Biochemist: This site on the Methanoplanus UPF0305 protein Metlim_2984 mixes greasy side chains and prolines with charged groups. How does an 89-residue minibinder cover the former without stranding the latter away from water?

The target sequence: MDTKENIERISSEMLSIEMRGALAEYLAVELLKFSMYDLQMIGARVRYDIEILPEIYRKKLRPYAEEWFFGRYHQLITKYRDGDFSKYSGPVHDIDTYRNFCMMIPEGCFKSDVNLPSFIPDDRYPSFSLFYYLLNAYAMFVLEEPGHPVGTPFPGGAVVRKTAGKYYCPIREKEEEIPNSICNFCPALQDPDYL

The starting binder: RRYKYYFSFRDLSNPKNALLITAMYAEGMSREEVIKYLRKVFDRYPDSVKEILKNQEEEMIRIMKEDLGMSDEEVKEFMDMLKGVVYGN

Predicted complex (target, then binder):
């Protein structure tokens, strides 16, 4: 199955899922198809992406950049292996937003507006974008958390914060014109201090 | 200074974003430090940085003035440093 067919299959299969526990299980099964070599290349890309940034910001960002992919990946796979999805009973909370997210995935994976590192072939970029979207589906529609974890630092000192049970993100509304941005589907509200 | 800069963290490998983040932090760095980080971006993405200077310089200047709040003098100094790195000055 070629990469485009696989991504379209996953989008279609995710569209049919209505329960959080079933979604978590589906995501774990699909994410386990990424080999250790794939994960090593994704990790190398994360390091490559931040290595050129000013030291003050890079030091703050590095733990959160790695957490976006590998912290959440590890958590999901551990829960899958332990059979610990019982805590995610009930339906996906915002099913209309979830379905719009699923329908976006194929276009998001194939629309490239970034430069790729030389060690990542052009034909692997859609699969790495799929990895990103599957993990964010777990965060946003199973865990009901922001795509960027609480504490994620932005240039200039703003952070994703949780206050009184709600999440606030400095760039939520700034990403509205980007159809494949996860911010369009994110439970975080725009931080009013950063309009 | 309050920043109005837009980028997705998915797009951190975009060399234009790396240059603009360096511009944001330039106020707190020496000229040598700014040149060091501009050199890192250019060494990593030489063709992309050259293309940015040829085709996107006006957009970068607009962002630095309008979104980063840089003065005409600060923008000129930053762009001169970047051109120095790229063209061998």
């Amino acid at each position: 199955m070629d990469t485009k067919e696989n991504i379209e299959r996953i989008s279609s299969e995710m569209l049919s899922i209505e329960m959080r526990g079933a979604l978590a299980e589906y995501l774990a099964v699909e994410l386990l198809k990424f080999s250790m070599y794939d994960l090593q290349m994704i990790g190398a890309r994360v390091r490559y992406d931040i290595e050129i940034l000013p030291e003050i910001y890079r030091k703050k960002l590095r733990p959160y950049a790695e957490e976006w992919f590998f912290g959440r990946y590890h958590q999901l796979i551990t829960k899958y292996r332990d059979g610990d999805f019982s805590k995610y009973s009930g339906p996906v909370h915002d099913i209309d937003t979830y379905r719009n997210f699923c329908m976006m995935i194929p276009e998001g994976c194939f629309k490239s507006d970034v430069n790729l590192p030389s060690f990542i072939p052009d034909d692997r970029y859609p699969s790495f974008s799929l990895f990103y979207y599957l993990l964010n589906a777990y965060a946003m529609f199973v865990l009901e958390e922001p795509g960027h974890p609480v504490g994620t630092p932005f240039p200039g000192g703003a952070v994703v914060r949780k206050t009184a049970g709600k999440y606030y993100c400095p760039i939520r509304e700034k990403e509205e014109e980007i159809p494949n941005s996860i911010c369009n589907f994110c439970p975080a509200l725009q931080d009013p201090d950063y309009l | 200074r309050r920043y109005k800069y837009y980028f997705s963290f998915r797009d951190l490998s975009n060399p234009k974003n790396a240059l603009l983040i360096t511009a944001m932090y330039a106020e707190g760095m020496s000229r040598e430090e700014v040149i060091k980080y501009l050199r890192k971006v250019f060494d990593r993405y030489p063709d992309s940085v050259k293309e940015i200077l040829k085709n996107q310089e006006e957009e970068m200047i607009r962002i630095m003035k309008e979104d980063l709040g840089m003065s005409d003098e600060e923008v000129k100094e930053f762009m001169d440093m970047l051109k120095g790195v790229v063209y061998g000055n």

Structural biologist: Each substitution in the binder tests that against the parent, the best design so far. The structures and binding effects are plausible, but computed rather than measured.

Biochemist: Would Y25I with Y45I bind better or worse than the parent?

Structural biologist: Far worse, by prediction. Binder Y25 rests on target P54 and Y57, while binder Y45 only grazes the target. The variant has no reliable pose, so neither substitution can be singled out.

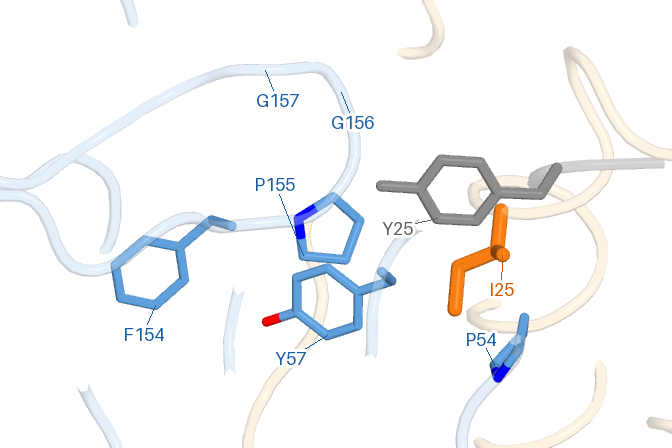
Y25I near target P54 and Y57, with the old side chain gray, the new one orange and target residues blue. Only one of the repeated predictions is pictured each time, with dashes for its possible hydrogen bonds; only those that persist from model to model count as bonds in the text.

Biochemist: A colleague expects G28E to weaken binding. Does it?

Structural biologist: No, predicted binding is much stronger, and this becomes the parent. The glycine has no steady contact and the glutamate merely brushes target I56, which explains little. Replacing glycine may steady the binder's second helix.

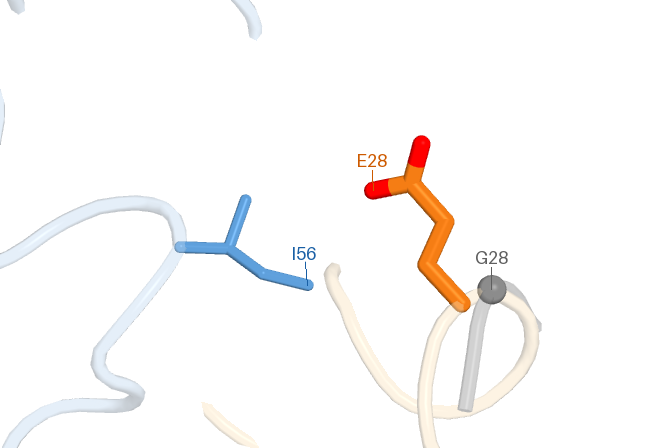
G28E beside target I56.

Biochemist: True or false: L12F, S13N, A18L and the binder's I52V together cost binding.

Structural biologist: False; predicted binding improves, and all four carry forward. Binder F12 keeps target L53 and adds Y57 and P155, plausibly filling more hydrophobic space. Binder N13 leaves target D49 for N115 through P117, hydrogen-bonding to the L116 backbone. Binder L18 still touches target I52, and binder position 52 still lacks steady contact. The credit cannot be divided.

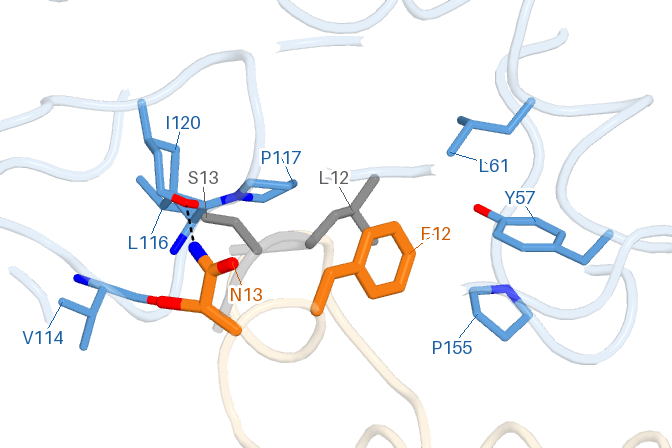
L12F and S13N among target Y57, L116, P117 and P155.

Biochemist: Is F7M with Y37F better or worse?

Structural biologist: Much worse in the model. Binder position 7 gives up target P155 for glancing contacts. Binder F37 still packs but, lacking a hydroxyl, loses the hydrogen bond to the target's E55 backbone. Either loss could matter.

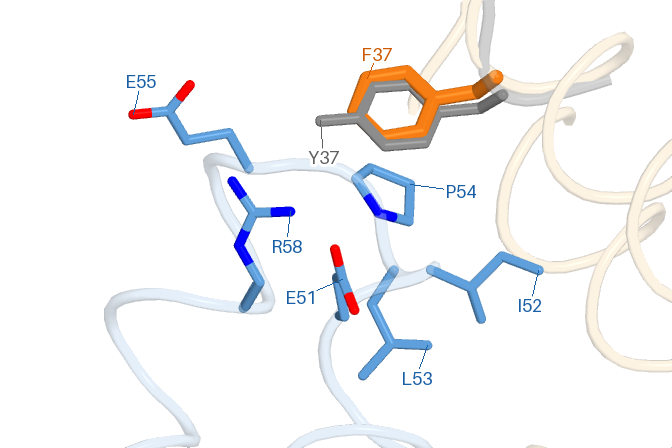
Y37F near target L53, P54 and E55.

Biochemist: My colleague thinks S8P, F9I, N13Y and M29F together bind more poorly. True?

Structural biologist: Yes, far more poorly by prediction, with no dependable pose. In the parent, binder S8 and N13 make hydrogen bonds, F9 nestles among target aromatics including W68, and M29 touches target P54. Proline also restricts the backbone, but no single cause emerges.

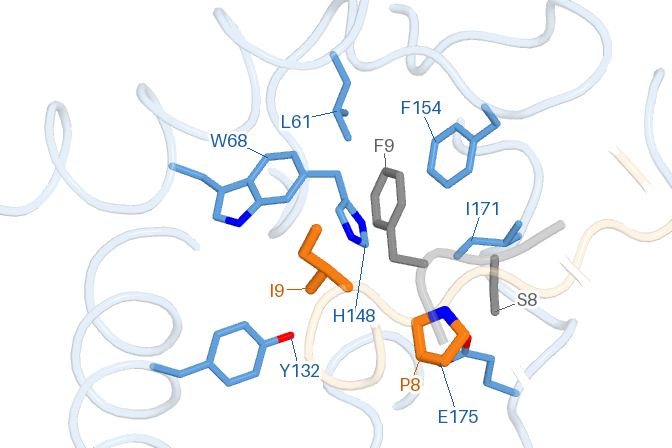
F9I and S8P near target W68, H148, F154 and E175.

Biochemist: True or false: F12M with M24F sacrifices binding.

Structural biologist: True, a plain predicted loss. Binder M12 trades target P155 for L61, while F24 keeps the methionine's partners, target P155 and G156. Losing a ring against proline may hurt, though the pair confounds that.

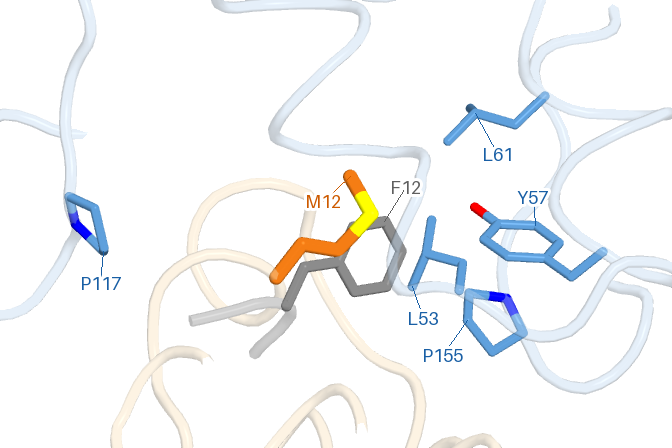
F12M among target L53, Y57, L61 and P155.

Biochemist: Would Y25K bind better or worse?

Structural biologist: Far worse, as modelled, without a trustworthy pose. Binder Y25 covers target P54, I56, Y57 and P155 and hydrogen-bonds to the G156 backbone. Presumably neither lysine nor the earlier isoleucine can replace that broad, hydroxyl-tipped ring.

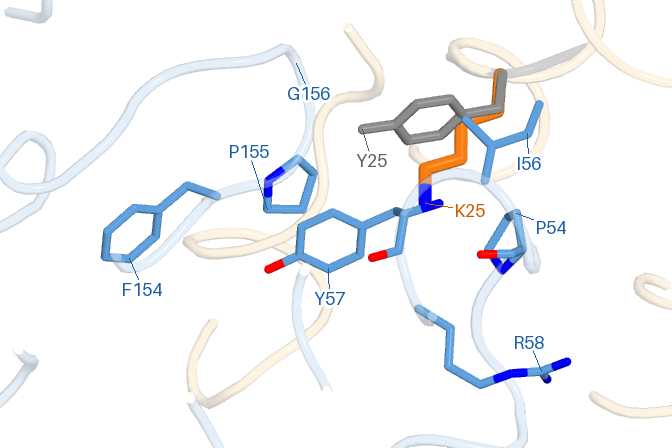
Y25K, overlaid on the parent's pose, near target P54, Y57 and G156.

Biochemist: My colleague expects weaker binding from R10Q, D11A, N13L and Y37F. Is that so?

Structural biologist: Yes, much weaker in the prediction. Binder R10 and D11 lose salt bridges to target E175 and K174, respectively, and positions 13 and 37 lose hydrogen bonds to target backbone. The pose shifts, and new hydrogen bonds from binder Q10 apparently cannot compensate.

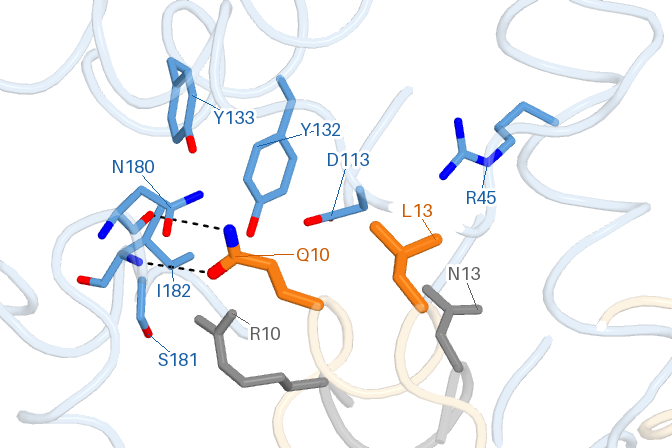
R10Q and N13L near target R45, Y132, N180 and I182.

Biochemist: True or false: F9Q costs binding.

Structural biologist: False; predicted binding is about the same, and the parent stays. Binder F9 packs against target L61, W68, F119, H148, T152 and F154. Glutamine keeps W68 and hydrogen-bonds to H148, which may offset the lost packing.

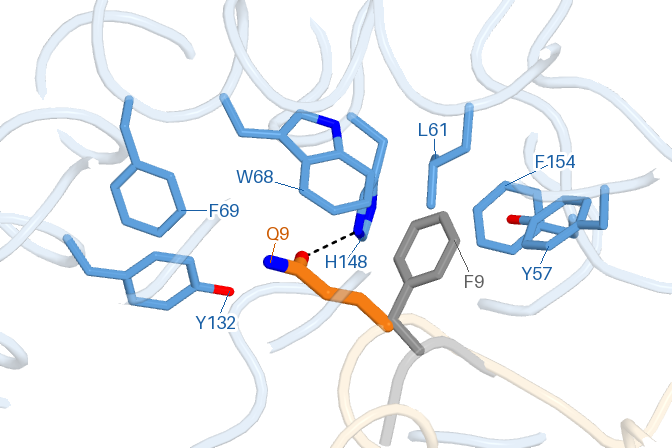
F9Q among target L61, W68, H148 and F154.

Biochemist: And L18F, better or worse?

Structural biologist: The prediction is far worse. Leucine touches target I52; phenylalanine also reaches D49 and L53, but the pose shifts and contacts near the binder's N-terminus disappear. The ring seems too bulky where alanine and leucine both fit.

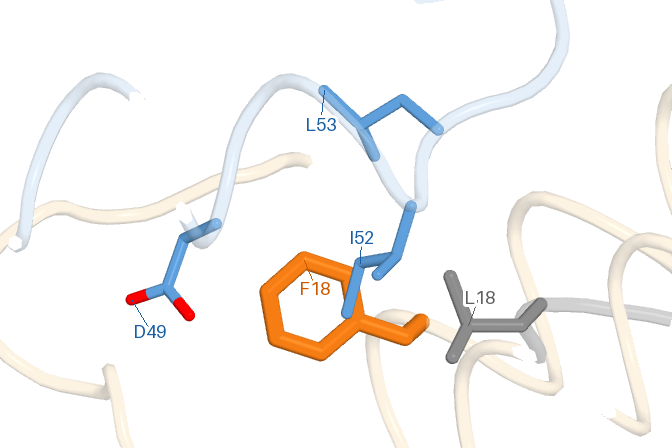
L18F beside target D49, I52 and L53.

Biochemist: Does R44Y bind more poorly, as my colleague suspects?

Structural biologist: Yes, by prediction. Binder R44, in the third helix, forms a salt bridge with target E51, hydrogen-bonds to Y48 and packs against Y48 and I52. Tyrosine keeps only I52, suggesting that arginine's charge and reach matter.

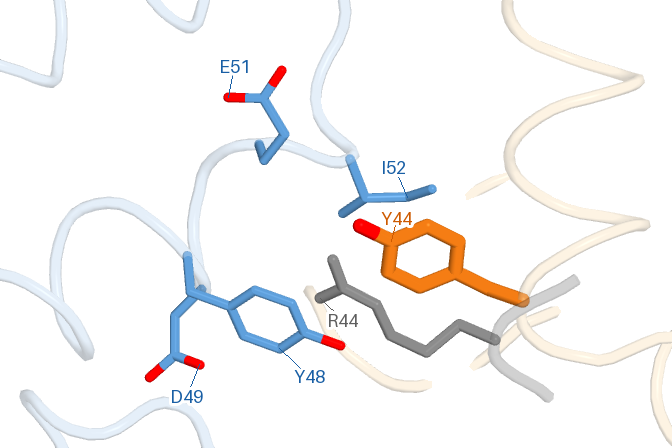
R44Y near target Y48, E51 and I52.

Biochemist: True or false: K40R with V41P gives up binding.

Structural biologist: True, with a large predicted loss and no convincing pose. Both original residues touch target I52. Arginine preserves a positive charge near target R58, and proline may disrupt the binder's third helix, but their effects are inseparable.

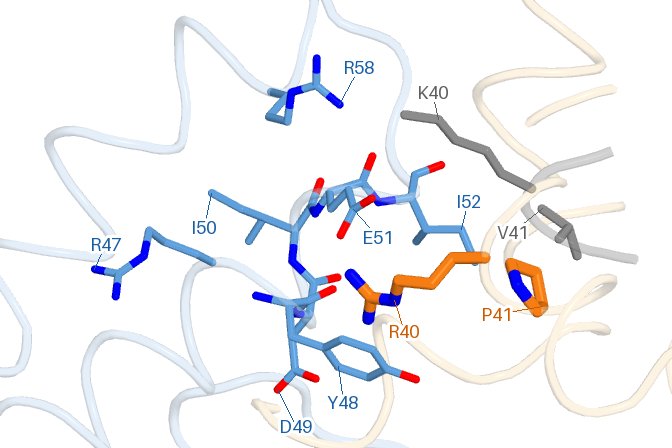
K40R and V41P, overlaid on the parent's pose, near target E51, I52 and R58.

Biochemist: Would S8F, F9Y, F12W and M24Y together be better or worse?

Structural biologist: Far worse, computationally. Binder position 8 loses its hydrogen bond to target E175, Y9 keeps only W68 of its old partners, and positions 12 and 24 leave target P155. The pose moves, perhaps because four larger side chains crowd the interface.

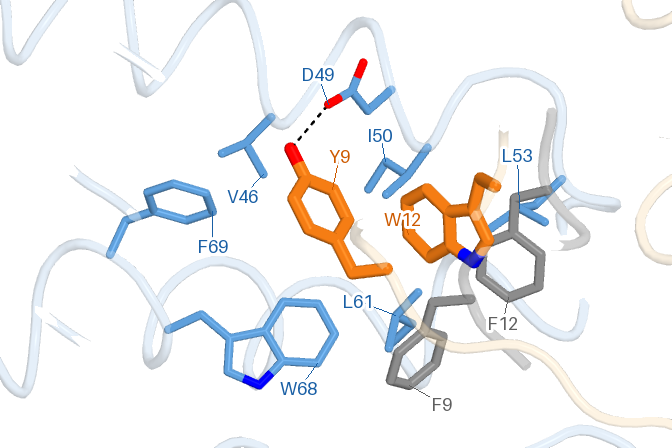
F9Y and F12W near target L53, L61, W68 and F69.

Biochemist: My colleague predicts poorer binding for S8R, R10F, N13H and Y45T. Does the model agree?

Structural biologist: Yes, it predicts a large drop. The salt bridge to target E175 passes from binder position 10 to 8, and F10 moves against target W68 and F69 in a shifted pose. Binder H13 bonds to target R45 instead of L116, and T45 makes no steady contact. The new contacts seem not to replace the old arrangement.

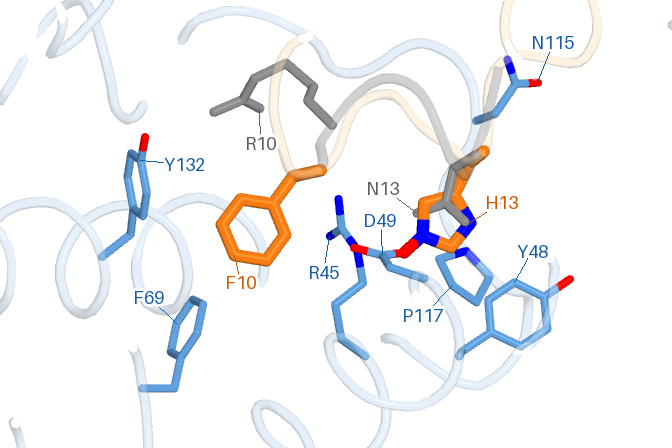
R10F and N13H near target R45, F69 and N115, with the parent overlaid on the new pose.

Biochemist: True or false: M24H costs binding.

Structural biologist: True, and the predicted cost is large. Histidine gains a hydrogen bond to the target's G156 backbone but loses P155, and the pose shifts. Flexible, nonpolar methionine may suit this spot better than any ring tried.

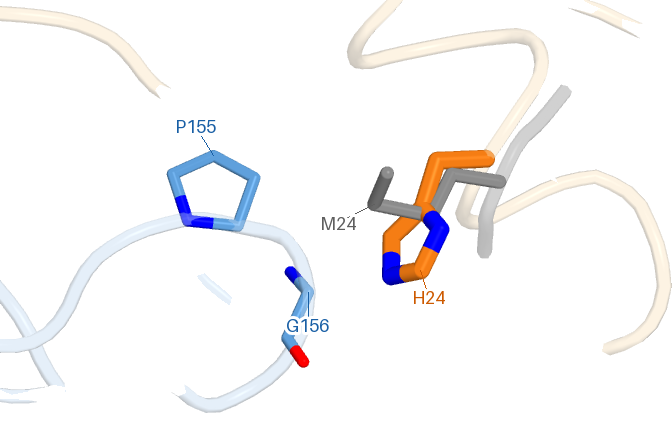
M24H beside target P155 and G156.

Biochemist: Would Y6I with K40L bind better or worse?

Structural biologist: Better, by prediction, and both are kept. Binder I6 swaps target Y194 for P170 while retaining its backbone hydrogen bond to K174. Binder L40 still touches target I52; it loses a hydrogen bond to E51's backbone but removes a like charge near R58. Either substitution could account for the gain.

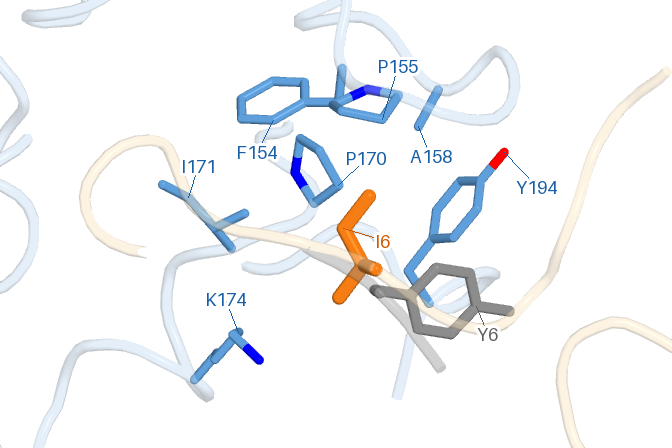
Y6I near target P170, K174 and Y194.

Biochemist: Which design is best overall?

Structural biologist: That one, combining Y6I, L12F, S13N, A18L, G28E, K40L and I52V. It is predicted to bind far better than the start, with a confidently modelled interface.

Its sequence: RRYKYIFSFRDFNNPKNLLLITAMYAEEMSREEVIKYLRLVFDRYPDSVKEVLKNQEEEMIRIMKEDLGMSDEEVKEFMDMLKGVVYGN

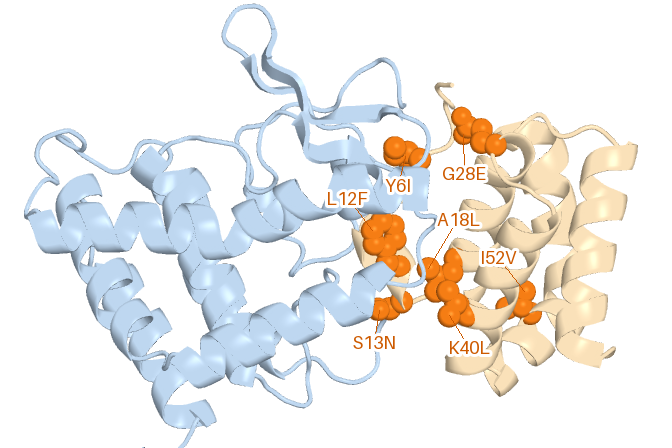
The final complex, with the target pale blue, the binder pale orange and side chains differing from the start as orange spheres.

Biochemist: So what does this target want?

Structural biologist: The predictions favor nonpolar cover over target I52 through Y57 and P155. In the binder, that means tyrosine at 25, methionine at 24 and a modest aliphatic side chain at 18, alongside I21. Binder F12, Y37, I6 and L40 also fit, though none is tested alone. Position 9 accepts phenylalanine or glutamine, and 28 prefers glutamate to glycine.

Around that patch they favor complementary charges: binder R44 with target E51 and, less certainly, binder R10 and D11 with target E175 and K174. They disfavor lysine at binder position 25, rings at 18 or 24, and tyrosine at 44. Prolines and several bulky additions at once also fare poorly, although only seen in combinations.